# Fitting an antibody around a tryptophan on an acetyltransferase

A tryptophan on a helix, flanked by glutamates and close to an arginine, is the landmark of this site on a GNAT superfamily N-acetyltransferase from Nocardioides. The binder is an antibody Fv, with its heavy chain (HC) and light chain (LC) each numbered sequentially. All structures and outcomes here are computed predictions of binding, not measurements.

Target: MDAMVVRNLRPGDEQAVAALVASCSEECLRDRFFGVVADPVARLAAQVREAVWEGCATAAFGYGDVMVALAVGLPDRSGTTWDLGLLVCDEWQGVGVGTLLLHRLVSEAESAGALPVALVEAANARARRLARRLHRSRRGCSLRVEIA

Starting design: VH: QVQLQQSDAELVKPGASVKISCKASGYTSDLSYIHWAKQKPEQGLEWIGYINTHLGITKYNEKFKGKATLTADKSSSTAYMQLNSLTSEDSAVYFCKRFKRTHWGQGTTLTVSS VL: DIQMTQSPASLSVSVGETVTITCRASENTDFRLAWYQQKQGKSPQLLVYAASWLADGVPSRFSGSGSGTQYSLKINSLQSEDFGSYYCQHAYKYPITFGGGTRLEIK

Co-folded model of the target and the binder:
């Protein structure tokens, strides 16, 4: 955990994103995309490409520079809100990496003058606990959580 | 695709004001951040500022505070830039654009002449 | 304010040659850099965004590279339609600033 590197994504990180998706269980991917998608690598890559330029994409890398978690913030069409998404590979869930990435993403959205918004399924207790931890650890946190 | 259509070229006298329009066609909800830039002949581009048409929030390059005023009309999907107290230094082509996107308006040529 | 220094200011080259235009930022722009092409009398058109990604429809003879404060636009095997002016622009923080431009003339 303490050897983890966190940075924003850039052109050239496409293989790391693909590897992260490949390392995730089907359940992890269903939680991220609110269901089964035909090509999760392509879909996440498209979101990352948009976020790198229009919003923010940030990731955590473990040993051997392997991406273990990825968070993206995408502005809506009006630019007033950022839709946040988080993918944490199964082995790294529950150890604080998700909270760390969301903290960075919320800060970036606030700096851009946007409201960060996360849509979470009611059944996803892990995501709901993560949002509560972020609100406790961040004074005046503007993250809005919407339950699907 | 969103297209940005700007108002026609203007010929005005020093000391006057002018209001340049930038109308979006396509999805009107995409007209949120409209940026404006100035380009004098054979010179580079200068960023003037933006307006968030949803929130009415503006930000200006300090160089253009007092010179430019940005407004918008959400119902007509139109952003406006008013330029005041015109001098020959204001003669330029003015562009509207969506920031970080490919779509620029066609430009509005402003000529300030006595 | 981030100052964008672009070089060269002008360049005269023949069709088929390779051209490199550079853009130096006074501080880190973290890959939030775009390149535009502007033909005489037209609005600028996006060529490259995020330092190295090509905009839709841009020929592969164009490429962008760089990081931090140093960025480049490269045009391989120059075509006659490539003449015009080129500008870099950062998208890192306000105010947005542009490089001074490079006029590319075909010999």
């Amino acid at each position: 955990m303490d050897a983890m590197v966190v940075r924003n994504l850039r052109p050239g990180d496409e293989q790391a994103v693909a590897a992260l998706v490949a390392s995730c269980s089907e359940e992890c991917l269903r939680d991220r995309f609110f269901g089964v998608v035909a090509d999760p690598v392509a879909r996440l890559a498209a979101q990352v490409r948009e976020a790198v330029w229009e919003g923010c994409a940030t990731a955590a890398f473990g040993y051997g520079d392997v991406m273990v978690a990825l968070a993206v913030g995408l502005p809506d069409r009006s630019g007033t809100t950022w839709d946040l998404g988080l993918l944490v590979c199964d082995e790294w869930q529950g150890v604080g990496v998700g909270t760390l990435l969301l903290h960075r993403l919320v800060s970036e959205a606030e700096s851009a003058g946007a409201l960060p918004v996360a849509l979470v399924e009611a059944a996803n207790a892990r995501a709901r606990r993560l949002a509560r931890r972020l609100h406790r650890s961040r004074r005046g946190c503007s993250l809005r959580v919407e339950i699907a | 695709q969103v297209q940005l259509q700007q108002s026609d070229a203007e010929l005005v006298k020093p000391g006057a004001s002018v209001k340049i329009s930038c109308k979006a066609s396509g999805y009107t909800s995409d007209l949120s951040y409209i940026h404006w830039a100035k380009q004098k002949p054979e010179q580079g581009l200068e960023w003037i500022g933006y307006i968030n048409t949803h929130l009415g929030i503006t930000k200006y390059n300090e160089k253009f505070k007092g010179k430019a005023t940005l407004t918008a009309d959400k119902s007509s999907s139109t952003a406006y830039m008013q330029l005041n107290s015109l001098t020959s230094e204001d003669s330029a082509v003015y562009f509207c654009k969506r920031f970080k996107r490919t779509h620029w308006g066609q430009g509005t040529t402003l000529t300030v002449s006595s | 304010d981030i100052q964008m220094t672009q070089s060269p200011a002008s360049l005269s080259v023949s069709v088929g040659e390779t051209v490199t235009i550079t853009c130096r930022a006074s501080e880190n722009t973290d890959f939030r850099l775009a390149w535009y092409q502007q033909k005489q009398g037209k609005s600028p058109q996006l060529l490259v965004y995020a330092a190295s990604w090509l905009a839709d429809g841009v020929p592969s003879r164009f490429s962008g590279s760089g990081s931090g404060t140093q960025y480049s636009l490269k045009i391989n095997s120059l075509q006659s339609e490539d003449f015009g002016s080129y500008y870099c622009q950062h998208a890192y923080k306000y105010p947005i600033t542009f490089g001074g431009g490079t006029r590319l003339e075909i010999k």

At the start, LC Ala34, Tyr49 and Ala91 surround target Trp53, while the first two HC binding loops meet the target loop from Arg77 to Thr80. Residues without an HC or LC label belong to the target. Each round modifies the incumbent, the best design so far.

## HC Thr28Asn + HC Asp30Thr + LC Phe31Tyr

What comes of three polar replacements at once? The variant ranks lower, and its placement is uncertain. HC Asp30 forms a salt bridge with Arg77 that neutral threonine cannot keep, LC Phe31 lies against Arg10 and Pro11, and HC Thr28 has no lasting contact. The lost charge is a suspect, but nothing isolates it.

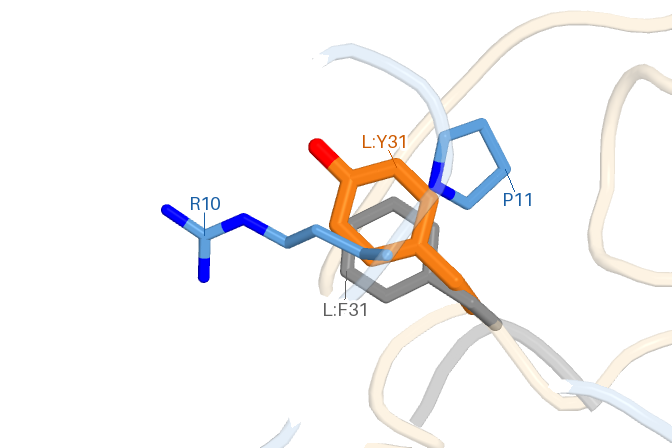
LC Phe31Tyr beside target Arg10 and Pro11, with the old side chain gray, the new one orange and target residues blue. The close-ups each come from a single predicted structure, whose polar contacts are dashed; only those that persist from model to model count as bonds in the text.

## LC Trp53Gln

Can glutamine stand in for the binder's own tryptophan? It ranks far lower, with no reliable pose. LC Trp53 covers Pro11, Arg49 and Val52, and a narrow polar side chain probably cannot replace that broad ring.

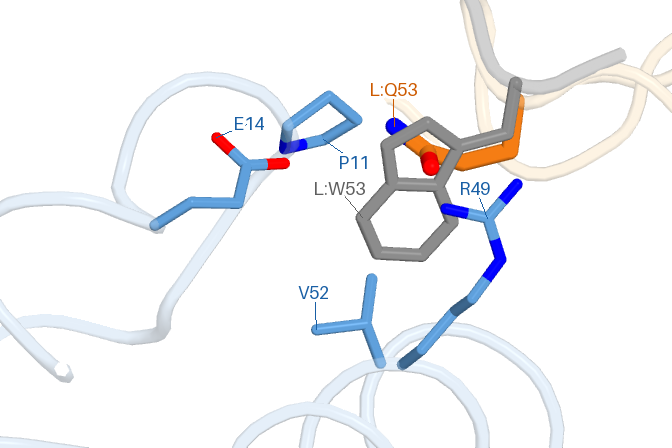
LC Trp53Gln laid onto the earlier design's pose, near target Pro11, Glu14, Arg49 and Val52.

## HC Asp30Thr + HC Tyr33Lys + LC Arg32Asn

How does the design respond when its charges are rearranged? It ranks much lower and cannot be placed confidently. The original side chains supply the Arg77 salt bridge, packing against Gly79 and a hydrogen bond to the Gly55 backbone, respectively. Any of these changes could be responsible.

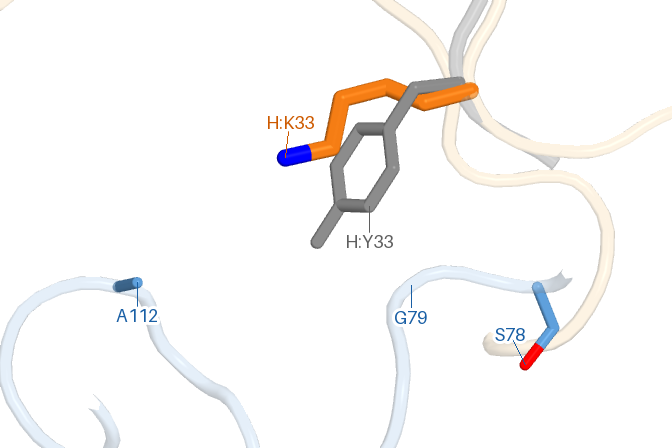
HC Tyr33Lys laid onto the earlier design's pose, near target Ser78, Gly79 and Ala112.

## HC Tyr33Glu + LC Leu54Ile + LC Ala91Ser

What about an acid alongside two conservative replacements? This set ranks lower, again without a dependable pose. Glutamate removes the ring resting on Gly79, serine adds polarity where LC Ala91 meets target Trp53, and isoleucine replaces a leucine that only grazes Arg49. Their effects cannot be separated.

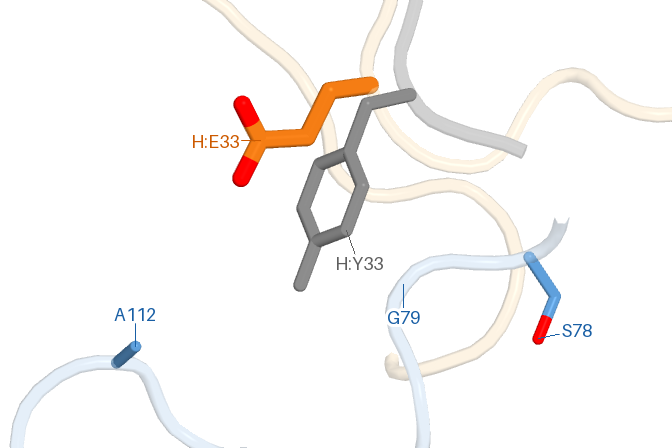
HC Tyr33Glu with target Ser78, Gly79 and Ala112.

## LC Leu54Glu

Does glutamate alone suit this position? The design ranks lower, and no clear pose emerges. An acid might be expected to attract Arg49, but LC Leu54 hardly reaches it. The contacts leave this drop unexplained.

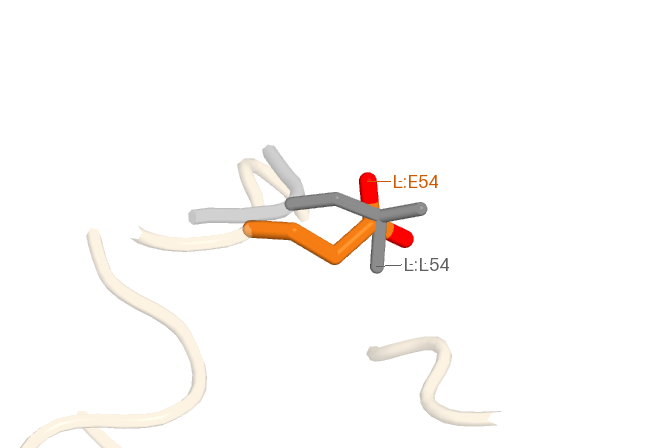
LC Leu54Glu, with no target residue close enough to be drawn.

## HC Ser32Gly + HC Tyr33Lys + LC Thr29Ile

How does lysine fare with these partners? The variant ranks far higher and becomes the incumbent, carrying all three replacements forward.

HC Gly32 gives up serine's hydrogen bond and packing at Ser78. HC Lys33, replacing the ring on Gly79, bonds backbone to backbone with Ser78 and also hydrogen-bonds to the Ala112 backbone. LC Ile29, like the threonine before it, makes no steady contact.

Elsewhere, HC Asn52 reaches the Gly113 backbone, HC Leu55 meets Ala114 and HC Phe99 meets Pro75, while LC Phe31 leaves Pro11 and LC Arg32 leaves Gly55. The heavy chain seems to settle differently against the target loops. Lysine also appeared in a much lower-ranked variant, so the credit belongs to the combination.

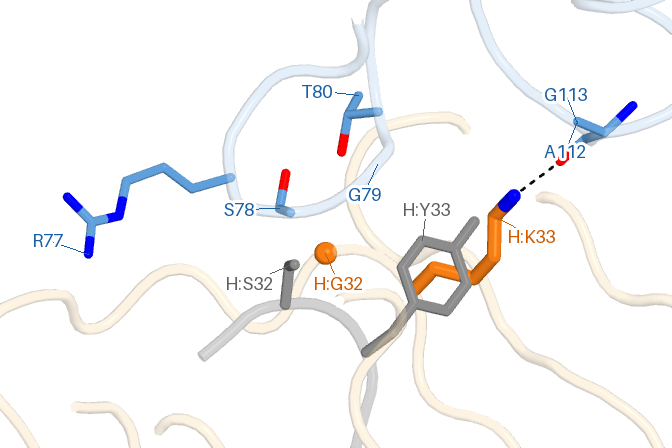
HC Tyr33Lys + HC Ser32Gly beside target Arg77 to Thr80, Ala112 and Gly113.

## HC Phe99Asn + LC Phe31Tyr + LC Arg32Gly

What follows from shrinking two side chains and adding a hydroxyl to another? The result ranks lower. HC Asn99 bonds to the Arg77 backbone but abandons phenylalanine's packing on Glu54, Pro75, Ser78 and Gly79. LC Gly32 loses arginine's bonds to the Val52 and Trp53 backbone, and HC Lys100 loses its salt bridge with Glu50. LC Tyr31 still rests on Arg10, so the two truncations are the likelier causes.

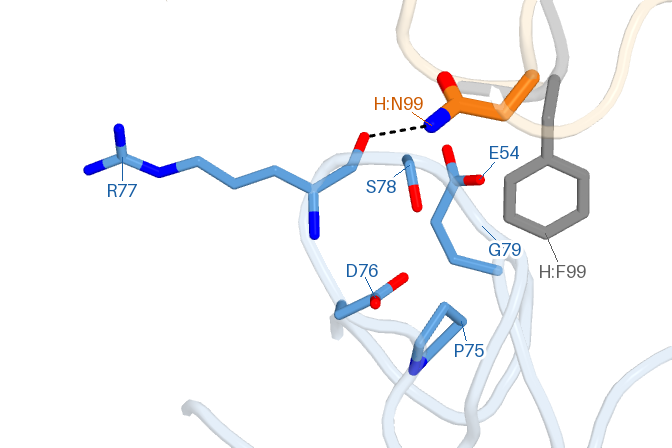
HC Phe99Asn with target Glu54 and Pro75 to Gly79.

## HC Gly32Asn + LC Phe31Leu + LC Leu33Asn

Will two asparagines and a leucine fit? They rank far lower, leaving the pose unresolved. Asparagine may crowd Ser78 where HC Gly32 only skims it. Meanwhile, LC Leu31 removes the ring against Arg10, and LC Asn33 makes a position at the edge of target Trp53 polar. No single cause stands out.

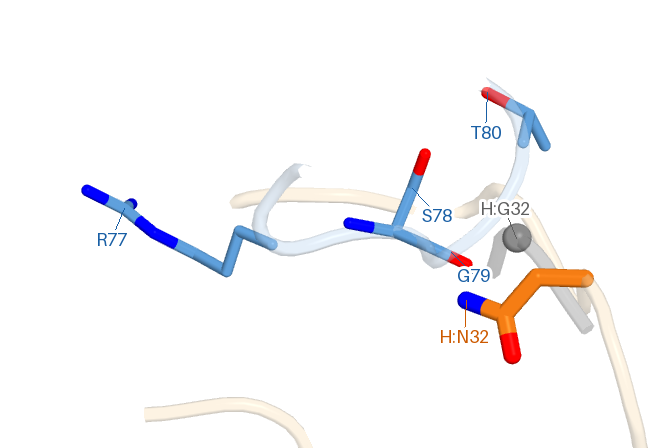
HC Gly32Asn beside target Arg77 to Thr80.

## HC His54Asn

What does exchanging an imidazole for an amide do? Asparagine ranks higher and joins the incumbent. Histidine simply packs against Thr80, whereas asparagine keeps that contact and hydrogen-bonds to both Ser78 and Thr80. A compact group that can donate and accept hydrogen bonds appears well matched to this hydroxyl-bearing loop.

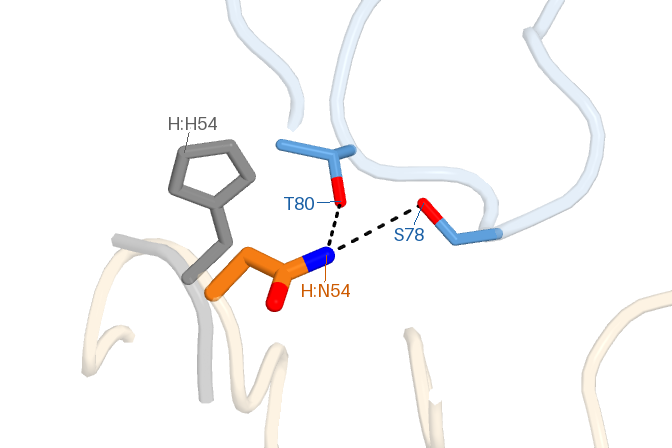
HC His54Asn with target Ser78 and Thr80.

## HC Asp30Thr

What does this replacement do on its own? It ranks lower. In the incumbent, HC Asp30 no longer bridges to Arg77 and merely brushes Ser78, as threonine does. HC Arg101 even gains packing on Glu54, so direct contacts do not account for the result.

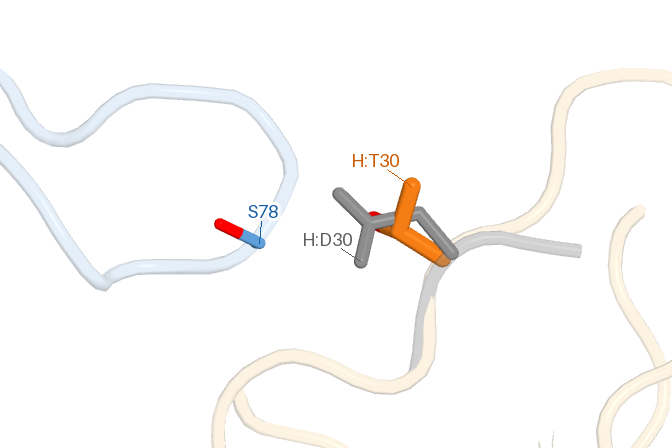
HC Asp30Thr near target Ser78.

## HC Thr53Pro + LC Phe31Tyr + LC Ser52Ala

How do a proline, a tyrosine and an alanine work together? The trio ranks higher and is carried forward. LC Ala52 packs on Pro11, which serine scarcely touched, and LC Tyr31 keeps a ring against Arg10. HC position 53 has no steady contact before or after, though proline may reshape its loop: HC Asn52 now bonds to Thr80, while HC Tyr50 and Asn52 release the Gly113 backbone and HC Leu55 leaves Ala114. Better nonpolar packing or loop shape could explain the gain.

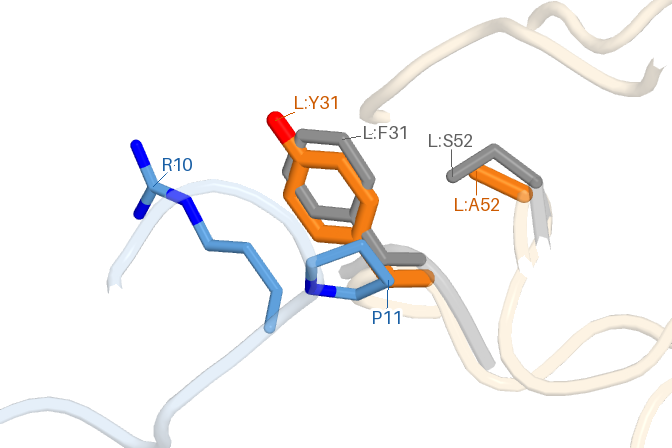
LC Phe31Tyr + LC Ser52Ala with target Arg10 and Pro11.

## HC Leu55Asn

Does another amide suit this loop? Here it ranks lower. Asparagine lies against Thr80 as leucine does, but the surrounding bonds shift. HC Asn52 and Asn54 take up the Ser78 backbone, at the expense of their previous bonds to Thr80 and Ser78, respectively, and HC Lys33 loses its backbone bond to Ser78. Leucine may hold the loop in a more favorable position.

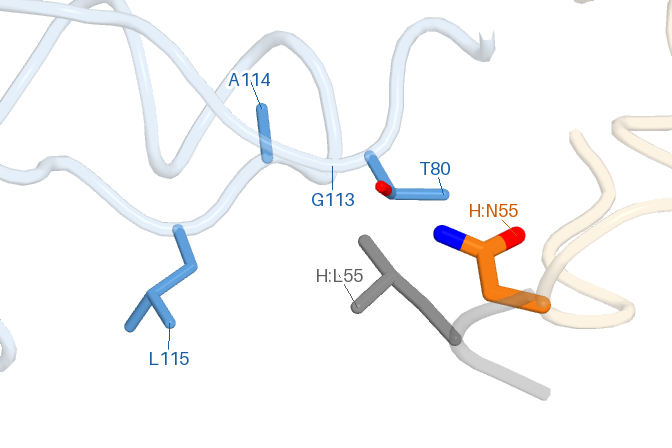
HC Leu55Asn with target Thr80, Gly113, Ala114 and Leu115.

## HC Leu55Tyr

And a larger, aromatic side chain in the same place? Tyrosine ranks far lower. It extends leucine's Thr80 packing to Gly113, Ala114 and Leu115, and bonds to the backbone of Thr80 and Leu115. These added contacts do not explain the fall. Together with asparagine, the result suggests a preference for a medium-sized, nonpolar side chain.

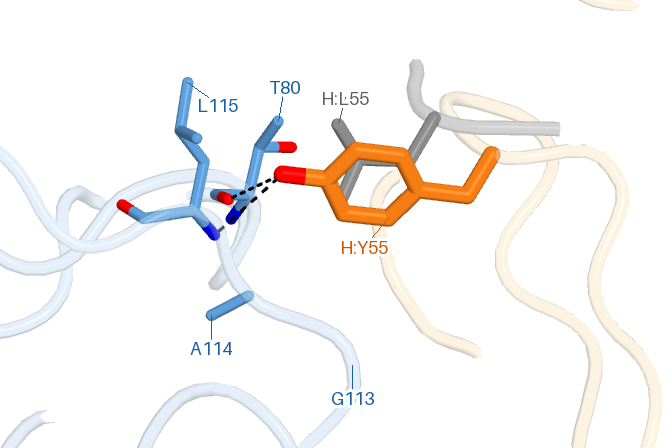
HC Leu55Tyr with target Thr80, Gly113, Ala114 and Leu115.

## HC Asn54Tyr

How does tyrosine compare one position earlier? This variant ranks lower. The ring makes only glancing contact with Thr80, asparagine's bonds to Ser78 and Thr80 disappear, and HC Asn52 loses its Thr80 bond too. Like histidine, tyrosine seems unable to position its polar atoms as the short amide does.

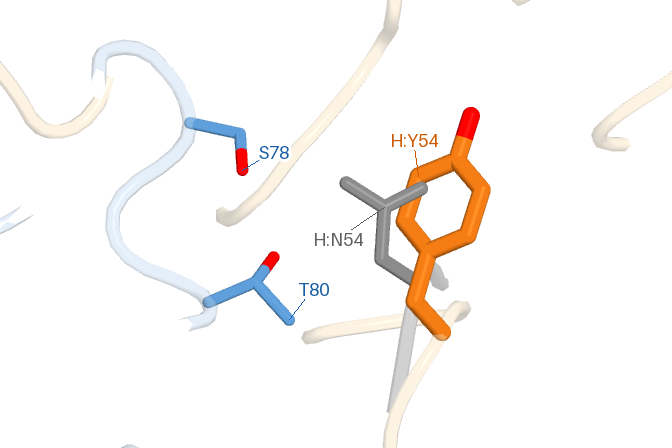
HC Asn54Tyr with target Ser78 and Thr80.

## LC Tyr31Val + LC Leu33Tyr + LC Trp53Phe

Can the light chain's rings be redistributed? The new arrangement ranks much lower. LC Val31 still meets Arg10, and LC Tyr33 stays as marginal to target Trp53 as leucine was. LC Phe53 keeps Pro11 and Arg49 but misses Val52, which LC Ala50 picks up in place of Pro11. LC Arg32 also stops packing on target Trp53. Reduced coverage is a plausible cause, consistent with the glutamine result, though it is not isolated here.

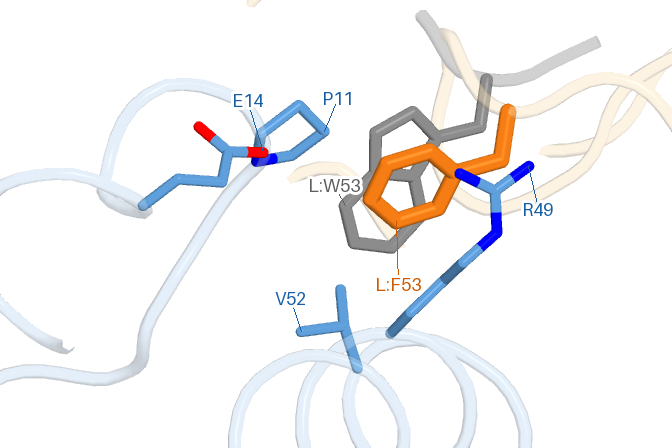
LC Trp53Phe with target Pro11, Glu14, Arg49 and Val52.

## HC Asn54Leu + LC Tyr49Asp + LC Ala50Val

What happens with two more hydrophobic side chains and an acid? The design ranks far lower. LC Asp49, in the framework, turns tyrosine's hydrogen bond with Arg49 into a salt bridge and still touches target Trp53. LC Val50 extends alanine's Pro11 contact to Val52 and Trp53. HC Leu54 packs on Thr80 but cannot keep asparagine's hydrogen bonds, and HC Asn52 and Leu55 lose their Thr80 contacts. Those losses may outweigh the gains, although the smaller LC Asp49 or bulkier LC Val50 could also contribute.

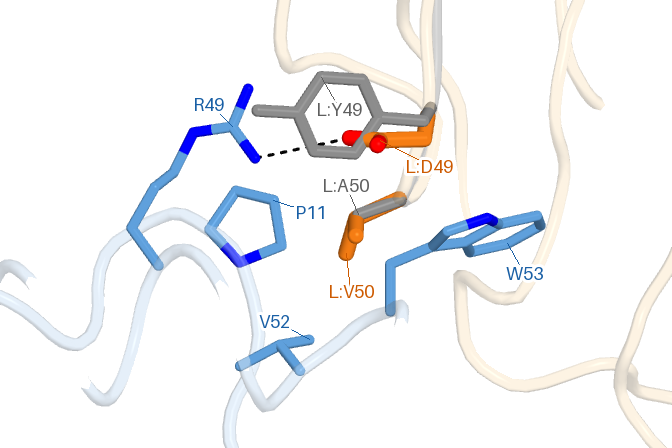
LC Ala50Val + LC Tyr49Asp with target Pro11, Arg49, Val52 and Trp53.

## The final design and what the target wants

The best design overall carries HC Ser32Gly + Tyr33Lys + Thr53Pro + His54Asn and LC Thr29Ile + Phe31Tyr + Ser52Ala. It ranks far higher than the start, and its interface is predicted with confidence.

Final design: VH: QVQLQQSDAELVKPGASVKISCKASGYTSDLGKIHWAKQKPEQGLEWIGYINPNLGITKYNEKFKGKATLTADKSSSTAYMQLNSLTSEDSAVYFCKRFKRTHWGQGTTLTVSS VL: DIQMTQSPASLSVSVGETVTITCRASENIDYRLAWYQQKQGKSPQLLVYAAAWLADGVPSRFSGSGSGTQYSLKINSLQSEDFGSYYCQHAYKYPITFGGGTRLEIK

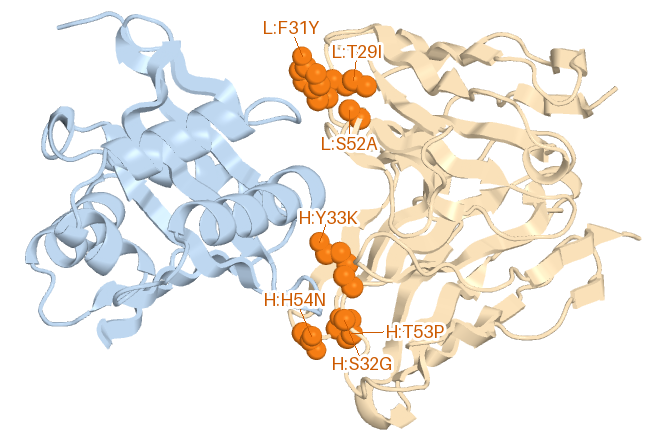
The whole final complex, with the target pale blue, the binder pale orange and side chains that differ from the start as orange spheres.

Around the target helix, the predictions favor a broad LC Trp53 across Pro11, Arg49 and Val52, with alanines at LC 50 and 52 against Pro11 and a ring at LC 31 against Arg10. Target Trp53 is enclosed by LC Arg32, Ala34, Tyr49 and Ala91 and by HC Arg101. HC Lys100 and Arg101 pair with Glu50 and Glu54, although these charges are never varied.

At the loop bearing Ser78 and Thr80, they favor a short amide at HC 54, leucine at HC 55, and HC Gly32 with Lys33 as part of a combination. HC Asn52 adds hydrogen bonding, and HC Phe99 provides aromatic packing.

The predictions argue against shrinking LC Trp53, putting rings at HC 54, or placing asparagine or tyrosine at HC 55. They also favor keeping HC Asp30 and LC Leu54 despite their faint contacts. On this target, extra contacts alone do not assure stronger predicted binding.